# Designing an antibody Fv against a Cyanophyceae maltose/galactoside acetyltransferase domain-containing protein

Target sequence: MMEKTEKQKMLAGELYSYEDPELIAENKQAYRILRKYNLTTEEEQDLRYEIITELFGQVGKKVNIVPPFYCDYGKNIYVGENLFINFGCVILDCNTCSYW

Starting heavy (HC) and light (LC) variable domains, each numbered sequentially: VH: QVQLVQSGAEVKKPGASVKVSCKASGYNFDDFKNSWVRQAPGQGIEWMGWIFPRIGITNYAQKVQGRVTMTTDRSTSTAYMDLRSLRSDDTAVYYCARIPLRYYKDDDYKDSMDVWGQGTTVTVSS VL: DVVMTQSPLSLPVTLGQPASISCRSSQSVSESNVNSYLNWFQQRPGQSPRRLIYKVSNRDSGVPDRFSGSGSGTDFTLKISRVEAEDVGFYYCMQRHSLEYTFGGGTKVEIK

Structure prediction before any mutation:
Amino acid sequence: MMEKTEKQKMLAGELYSYEDPELIAENKQAYRILRKYNLTTEEEQDLRYEIITELFGQVGKKVNIVPPFYCDYGKNIYVGENLFINFGCVILDCNTCSYW
Amino acid sequence: QVQLVQSGAEVKKPGASVKVSCKASGYNFDDFKNSWVRQAPGQGIEWMGWIFPRIGITNYAQKVQGRVTMTTDRSTSTAYMDLRSLRSDDTAVYYCARIPLRYYKDDDYKDSMDVWGQGTTVTVSS
Amino acid sequence: DVVMTQSPLSLPVTLGQPASISCRSSQSVSESNVNSYLNWFQQRPGQSPRRLIYKVSNRDSGVPDRFSGSGSGTDFTLKISRVEAEDVGFYYCMQRHSLEYTFGGGTKVEIK
Repeated sequence: MMEKTEKQKMLAGELYSYEDPELIAENKQAYRILRKYNLTTEEEQDLRYEIITELFGQVGKKVNIVPPFYCDYGKNIYVGENLFINFGCVILDCNTCSYW
Repeated sequence: QVQLVQSGAEVKKPGASVKVSCKASGYNFDDFKNSWVRQAPGQGIEWMGWIFPRIGITNYAQKVQGRVTMTTDRSTSTAYMDLRSLRSDDTAVYYCARIPLRYYKDDDYKDSMDVWGQGTTVTVSS
Repeated sequence: DVVMTQSPLSLPVTLGQPASISCRSSQSVSESNVNSYLNWFQQRPGQSPRRLIYKVSNRDSGVPDRFSGSGSGTDFTLKISRVEAEDVGFYYCMQRHSLEYTFGGGTKVEIK
């Protein structure tokens, strides 16, 4: 018998509990990573890229996201190559988000 | 040549603090993360955290969160690990190691500790 | 909360014979991400650890070709095709996840 987790329900667009321990843990981890990201300057382009590759589900080459940046989880965000995102972007990735 | 040289052995009582130093040479200290791990006698390796010197960003292992502070002195290319409220199970050899950063154009990212210090023995006993 | 489990804990080997060390992660090292972050380290008696393998299967500089790494998902293997006396020591796998690092419990390789 298959039972969907609250994360599986969220990603499927179904009703889910926002207070589920797994979702809370993933959200808290994303916020911890984002806090580090948002302290970087233009001098730390390599560190910015390292953090984004860890945060996102997929990231291509030459992706530049100017802090501050915010998202709920990060792992549901998939980006291609040569993407520029200006400061102040917020992506509420309670479902899969893909950008080219 | 790339080298990490650590401070000497320490003997401490429970409840005290210890501060271990790690002096880097042969590379641009500001461009690498500095990581700390420890190895209790007869045990495996446990990661404690890292610091990125240029802007002081740290990331600590949950097990030592709240008891550890990692700092750097960029003018002397030296990293420090301060562990407080010592317990007997903090007895270990403490190592510093550097971690390369990821490069935009380089798909061959080497995300691991490529250069290690010689280790610093910290003994916590009553 | 990543746990890395190595087997065996102790591996006595005859000189010139192959050796194989397994590492299992409680969390998948994703192949759909940009890179795999599974590494292998060697620690000879009385010495600091030394990196052998990065990104699952890439030998670090100066590592003999008798060392090879493989695996995917949660299961990884370090092989030594012909064990030499200098290979005695401990071997550790390590995974990076969420900018944190977790080592396996280690495998002692010794000559019998």

Every structure and binding outcome described here came from computation, not from experiment.

## Candidate 1

Binding with valine in place of HC Ile55 and glycine in place of LC Leu99 was predicted to improve. Isoleucine had rested against target Thr40 and Glu44, whereas the smaller valine met target Leu47 and made a backbone hydrogen bond to Lys36. Glycine gave up leucine's packing against target Glu50, Ile51 and Glu54.

The antibody shifted, trading several contacts: HC Lys33 gained a salt bridge to target Glu54, HC Trp50 settled against that glutamate, and HC Phe52 moved from target Glu44 to Glu50. Reduced bulk may have allowed a better fit, though neither swap could be credited alone. This design became the incumbent, the basis for subsequent swaps.

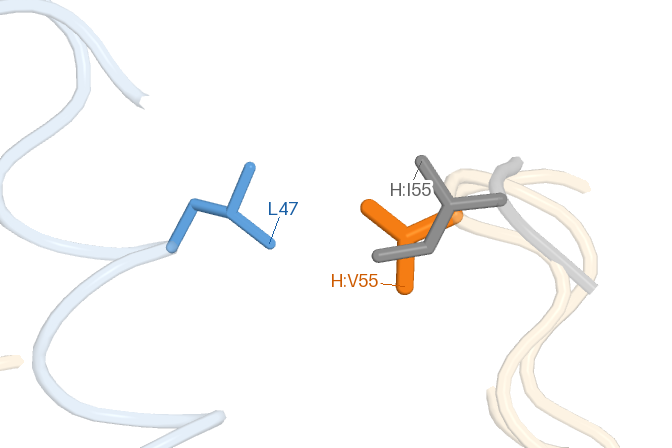
Valine (orange) in place of HC Ile55 (gray) near target Leu47 (blue), with the old binder laid onto the new pose. In every panel, a dashed line is a polar contact in that particular model; the text goes by what most predictions agree on, which may be fewer bonds.

## Candidate 2

Note that glycine in place of LC Ser32 and threonine in place of LC Ser98 were expected to leave the complex about as stable. Glycine only grazed target Glu81, where serine had packed, and threonine lost a faint contact with target Lys75. A new hydrogen bond from LC Ser30 to target Gln58 may have offset these small losses. The incumbent stayed.

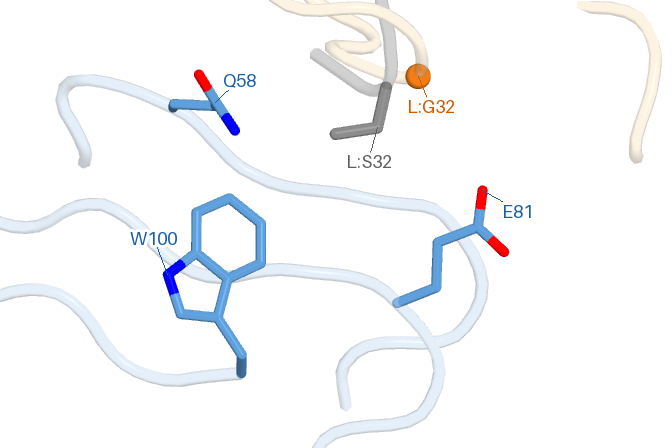
Glycine in place of LC Ser32, with target Gln58, Glu81 and Trp100.

## Candidate 3

With methionine in place of LC Ser30, predicted affinity held roughly steady. The longer side chain lay against target Gln58, which serine had only brushed. Covering this polar residue with a flexible, nonpolar group apparently offered little, and the swap was not kept.

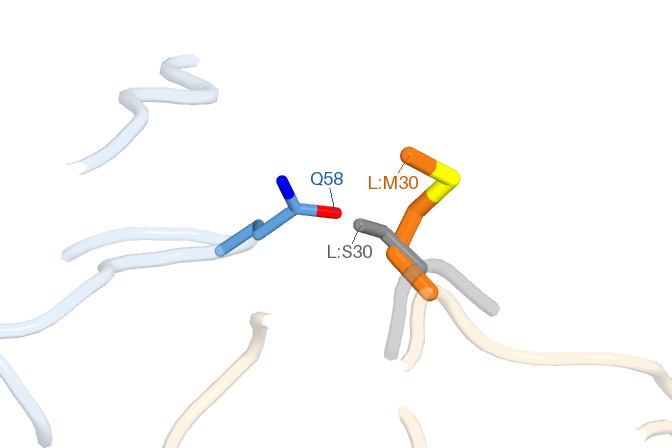
Methionine in place of LC Ser30, with target Gln58.

## Candidate 4

Binding with glutamate in place of HC Lys33 was predicted to worsen greatly. Lysine had formed salt bridges with target Glu50 and Glu54, a helical turn apart. After the charge reversal, the antibody could not be placed reliably, probably because attraction to this acidic patch had become repulsion. Lysine was retained.

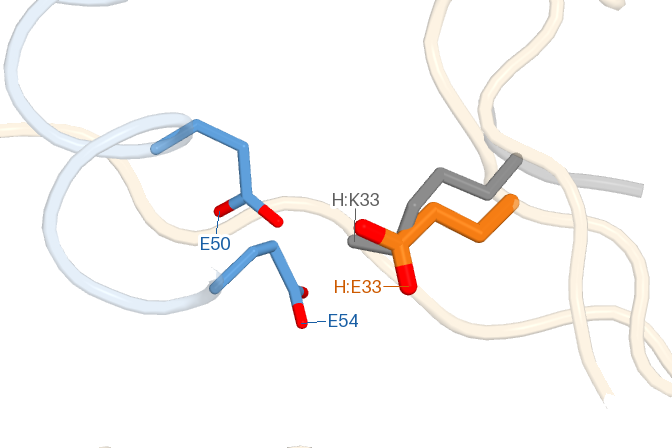
Glutamate in place of HC Lys33, with target Glu50 and Glu54.

## Candidate 5

Histidine in place of HC Arg102, in CDR-H3, was expected to strengthen the complex. It preserved arginine's packing against target Tyr49 and Thr53, its hydrogen bond to Thr53 and its backbone hydrogen bond to Glu50. Salt bridges to target Glu50 and Glu54 gave way to a hydrogen bond with Glu50.

The contacts alone did not explain the gain. Possibly a compact ring was cheaper to immobilize than a flexible arginine, while HC Lys33 already supplied positive charge. This candidate became the incumbent.

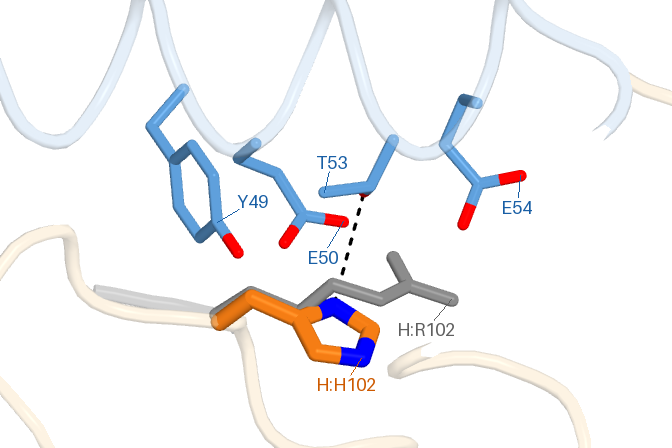
Histidine in place of HC Arg102, with target Tyr49, Glu50, Thr53 and Glu54.

## Candidate 6

As a result of placing methionine at HC Arg54 and arginine at LC Asn33, computed affinity decreased. Methionine still leaned on target Leu47, while the new arginine kept asparagine's packing against target Gln58 and added a hydrogen bond to it. These contacts gave no clear reason for the decline, and both swaps were dropped.

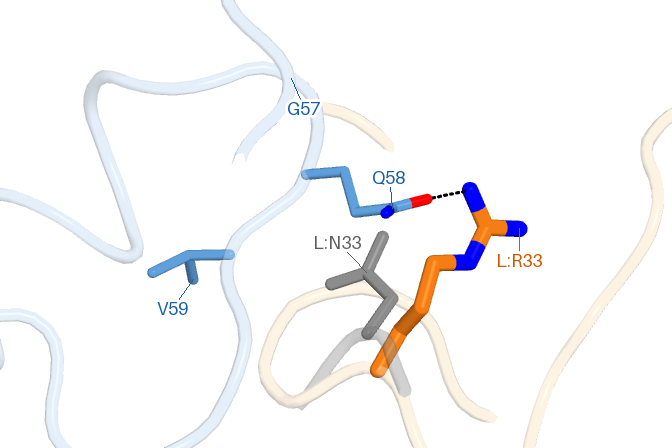
Arginine in place of LC Asn33, with target Gly57, Gln58 and Val59.

## Candidate 7

Modelled binding with serine in place of HC His102, phenylalanine in place of HC Tyr103 and isoleucine in place of HC Tyr104 worsened sharply. Serine kept the hydrogen bonds to target Glu50 but lost hold of Tyr49 and Thr53. Phenylalanine, like tyrosine, lay against target Asp46.

HC Tyr104 had spanned target Gln45, Tyr49, Lys62, Val63 and Asn64, with a backbone hydrogen bond to Asp46; isoleucine made no lasting contact. Losing the rings at HC positions 102 and 104 was the likeliest cause, though their effects were not separated. The incumbent stood.

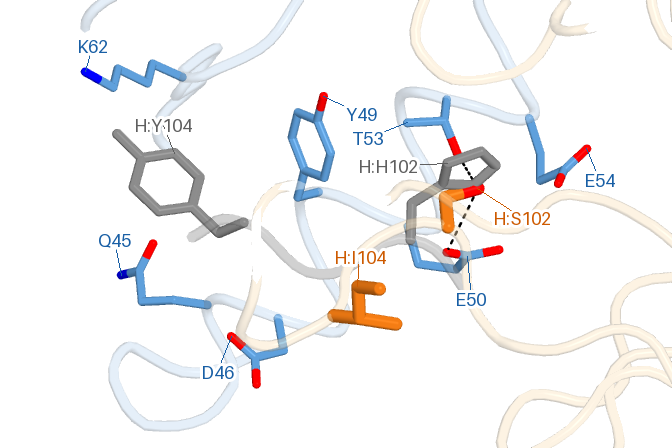
Serine in place of HC His102 and isoleucine in place of HC Tyr104, with target residues including Tyr49, Glu50, Thr53 and Lys62.

## Candidate 8

Methionine in place of HC Leu101, arginine in place of HC Tyr104 and glycine in place of LC Ser98 were expected to weaken the complex severely. No dependable bound arrangement emerged. Leucine had rested on target Glu50 and serine had scarcely reached the target, so the broadly engaged tyrosine seemed the greatest loss, although this was not isolated. None of the swaps was kept.

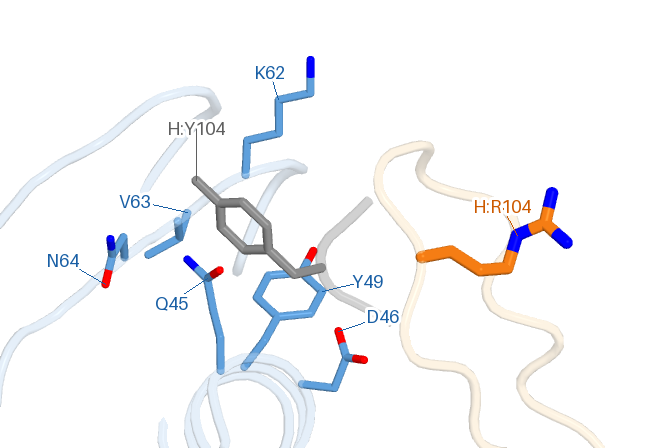
Arginine in place of HC Tyr104, laid onto the earlier pose, with target Gln45, Asp46, Tyr49, Lys62, Val63 and Asn64.

## Candidate 9

With asparagine in place of HC His102, predicted affinity fell steeply. Asparagine reproduced the hydrogen bonds to target Glu50 and Thr53 and still met Tyr49, but no longer packed against Thr53. HC Asp111 also came close to the like-charged target Glu54. This single swap suggested that hydrogen bonding was insufficient and that the ring's fit mattered too. Histidine stayed.

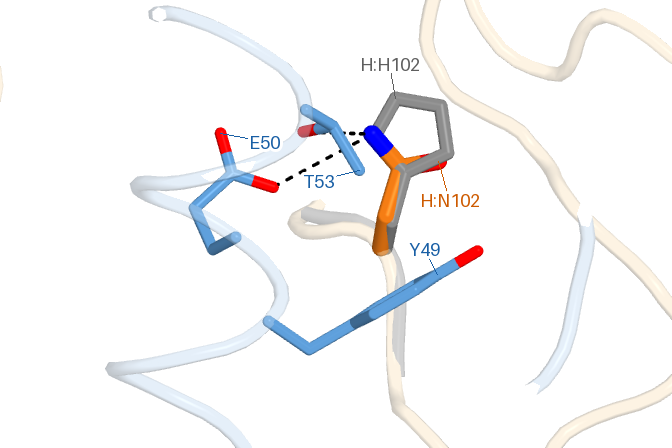
Asparagine in place of HC His102, with target Tyr49, Glu50 and Thr53.

## Candidate 10

Binding with tryptophan in place of HC Val55 and valine in place of HC Tyr109 was predicted to worsen. Tryptophan kept the backbone hydrogen bond but packed against target Lys36 and Ile51 instead of Leu47, and HC Ile57 lost contact with target Ile51. The tyrosine had hydrogen-bonded to target Tyr49 and lain against both Tyr49 and Lys61; the shorter valine engaged neither. Either swap could have been responsible, and both were discarded.

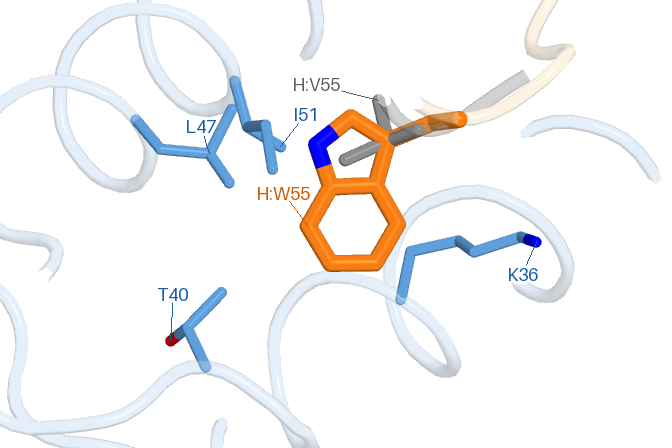
Tryptophan in place of HC Val55, with target Lys36, Thr40, Leu47 and Ile51.

## Candidate 11

Note that tryptophan in place of both HC Tyr103 and LC Val34, with glutamate in place of LC Gly99, was expected to weaken the complex greatly. The antibody's placement became uncertain.

Valine had nestled among target Thr53, Val59, Gly60 and Lys61, its backbone hydrogen-bonded to that of Val59, and tryptophan may have been too bulky there. However, the other swaps enlarged the ring beside target Asp46 and added negative charge to an antibody facing an acidic helix, so the cause remained open. The incumbent was retained.

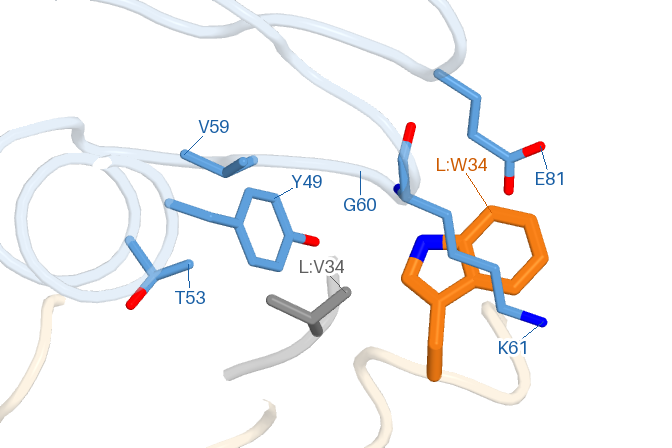
Tryptophan in place of LC Val34, laid onto the earlier pose, with target residues including Thr53, Val59, Gly60 and Lys61.

## Candidate 12

As a result of glycine in place of HC Phe52, alanine in place of LC Ser32 and isoleucine in place of LC Asn35, computed affinity dropped sharply. Glycine removed the ring covering target Leu47 and Glu50, isoleucine lost asparagine's hydrogen bond to the target Thr53 backbone, and alanine gave up only glancing contacts. The antibody moved, and HC His102 lost its hydrogen bonds to target Glu50, suggesting that the damage spread beyond the swapped sites. The candidate was set aside.

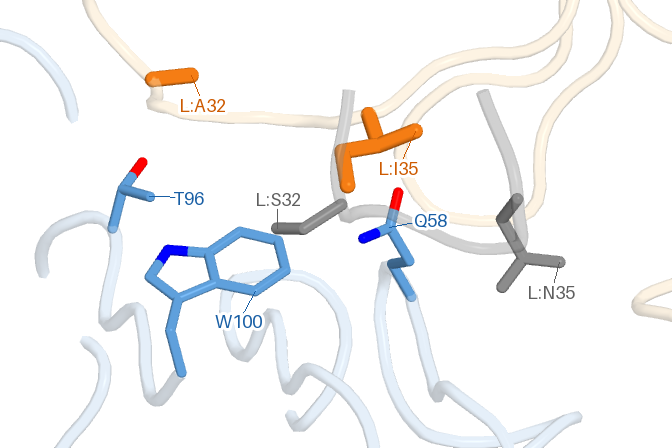
Alanine in place of LC Ser32 and isoleucine in place of LC Asn35, with target Gln58, Thr96 and Trp100 and the old binder laid onto the new pose.

## Candidate 13

Binding with leucine in place of HC Phe52, arginine in place of HC Ile57 and aspartate in place of LC Ser98 was predicted to be far weaker. No trustworthy complex was obtained. Isoleucine had packed against target Ile33, Lys36 and Ile51, a nonpolar and basic patch that plausibly suited arginine poorly. Leucine may also have covered target Leu47 and Glu50 less well than phenylalanine, while aspartate put a charge at a marginal contact. The incumbent remained.

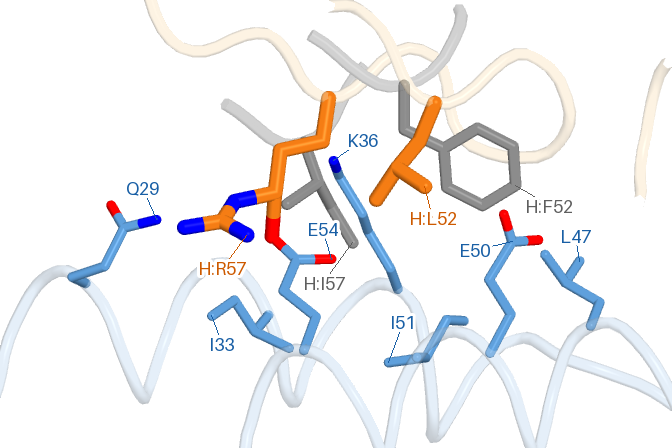
Arginine in place of HC Ile57 and leucine in place of HC Phe52, with target residues including Ile33, Lys36, Leu47, Glu50 and Ile51.

## Candidate 14

Phenylalanine in place of HC Arg54 and isoleucine in place of LC Ser30 were expected to weaken the complex severely. Phenylalanine extended arginine's contact with target Leu47 to Lys36, Thr40 and Ile51, while isoleucine found no steady partner. The antibody shifted, however, and HC Val55 lost its hydrogen bond to target Lys36 and its packing against Leu47. The new contacts may have displaced more useful ones, and neither swap was kept.

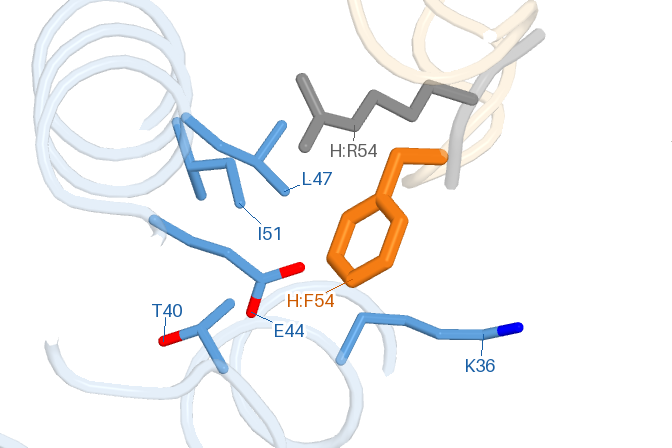
Phenylalanine in place of HC Arg54, with target Lys36, Thr40, Glu44, Leu47 and Ile51.

## Candidate 15

As a result of aspartate in place of HC Gly56, serine in place of HC Tyr103 and tyrosine in place of HC Lys105, predicted affinity increased. Serine replaced ring packing against target Asp46 with a hydrogen bond, a natural pairing for a hydroxyl and a carboxylate. The new tyrosine lay against target Gln45 and Asp46, where lysine had only skimmed Asp46.

HC position 56 made no persistent contact before or after, and HC Ile57 lost touch with target Lys36 and Ile51. The CDR-H3 swaps were the likelier source of the gain, though none was tested alone. All three entered the incumbent.

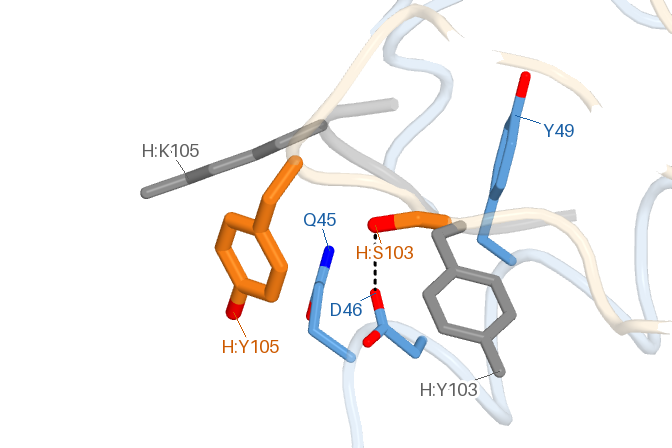
Tyrosine in place of HC Lys105 and serine in place of HC Tyr103, with target Gln45, Asp46 and Tyr49.

## What the target wanted from a binder

Candidate 15 was the best design overall, carrying HC Val55, Asp56, His102, Ser103 and Tyr105, and LC Gly99. It was predicted to bind far better than the starting antibody, with moderate confidence in the modelled interface.

Final sequence: VH: QVQLVQSGAEVKKPGASVKVSCKASGYNFDDFKNSWVRQAPGQGIEWMGWIFPRVDITNYAQKVQGRVTMTTDRSTSTAYMDLRSLRSDDTAVYYCARIPLHSYYDDDYKDSMDVWGQGTTVTVSS VL: DVVMTQSPLSLPVTLGQPASISCRSSQSVSESNVNSYLNWFQQRPGQSPRRLIYKVSNRDSGVPDRFSGSGSGTDFTLKISRVEAEDVGFYYCMQRHSGEYTFGGGTKVEIK

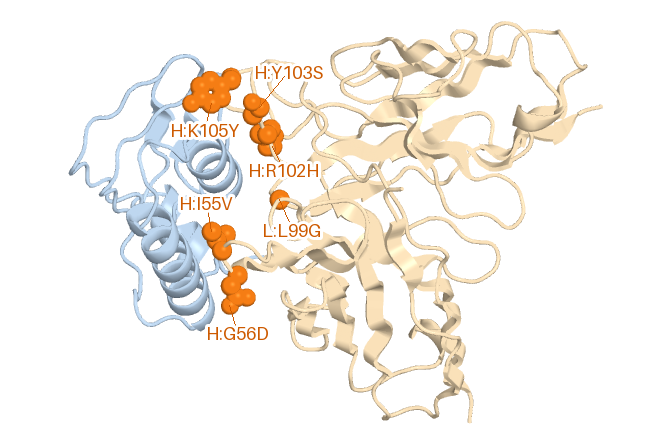
The final complex, with the target pale blue, the binder pale orange and the side chains that differ from the start as orange spheres.

The predictions favored a binder centered on the target's acidic helix. Single swaps gave the clearest evidence, supporting positively charged HC Lys33 beside target Glu50 and Glu54, and the hydrogen-bonding ring of HC His102 against target Tyr49, Glu50 and Thr53.

Combined swaps pointed more tentatively to aromatic rings at HC positions 52, 104, 105 and 109, a small hydroxyl at HC 103, arginine at HC 54, and modest nonpolar side chains at HC 55 and 57. In the light chain, they favored compact Val34, hydrogen-bonding Asn35 and minimal bulk at position 99, whereas LC positions 30, 32 and 98 tolerated some swaps without benefit.

The predictions argued against negative charge at HC 33 and small polar substitutes at HC 102 and, less certainly, against removing broadly engaged rings or introducing bulky ones at HC 54, HC 55 or LC 34.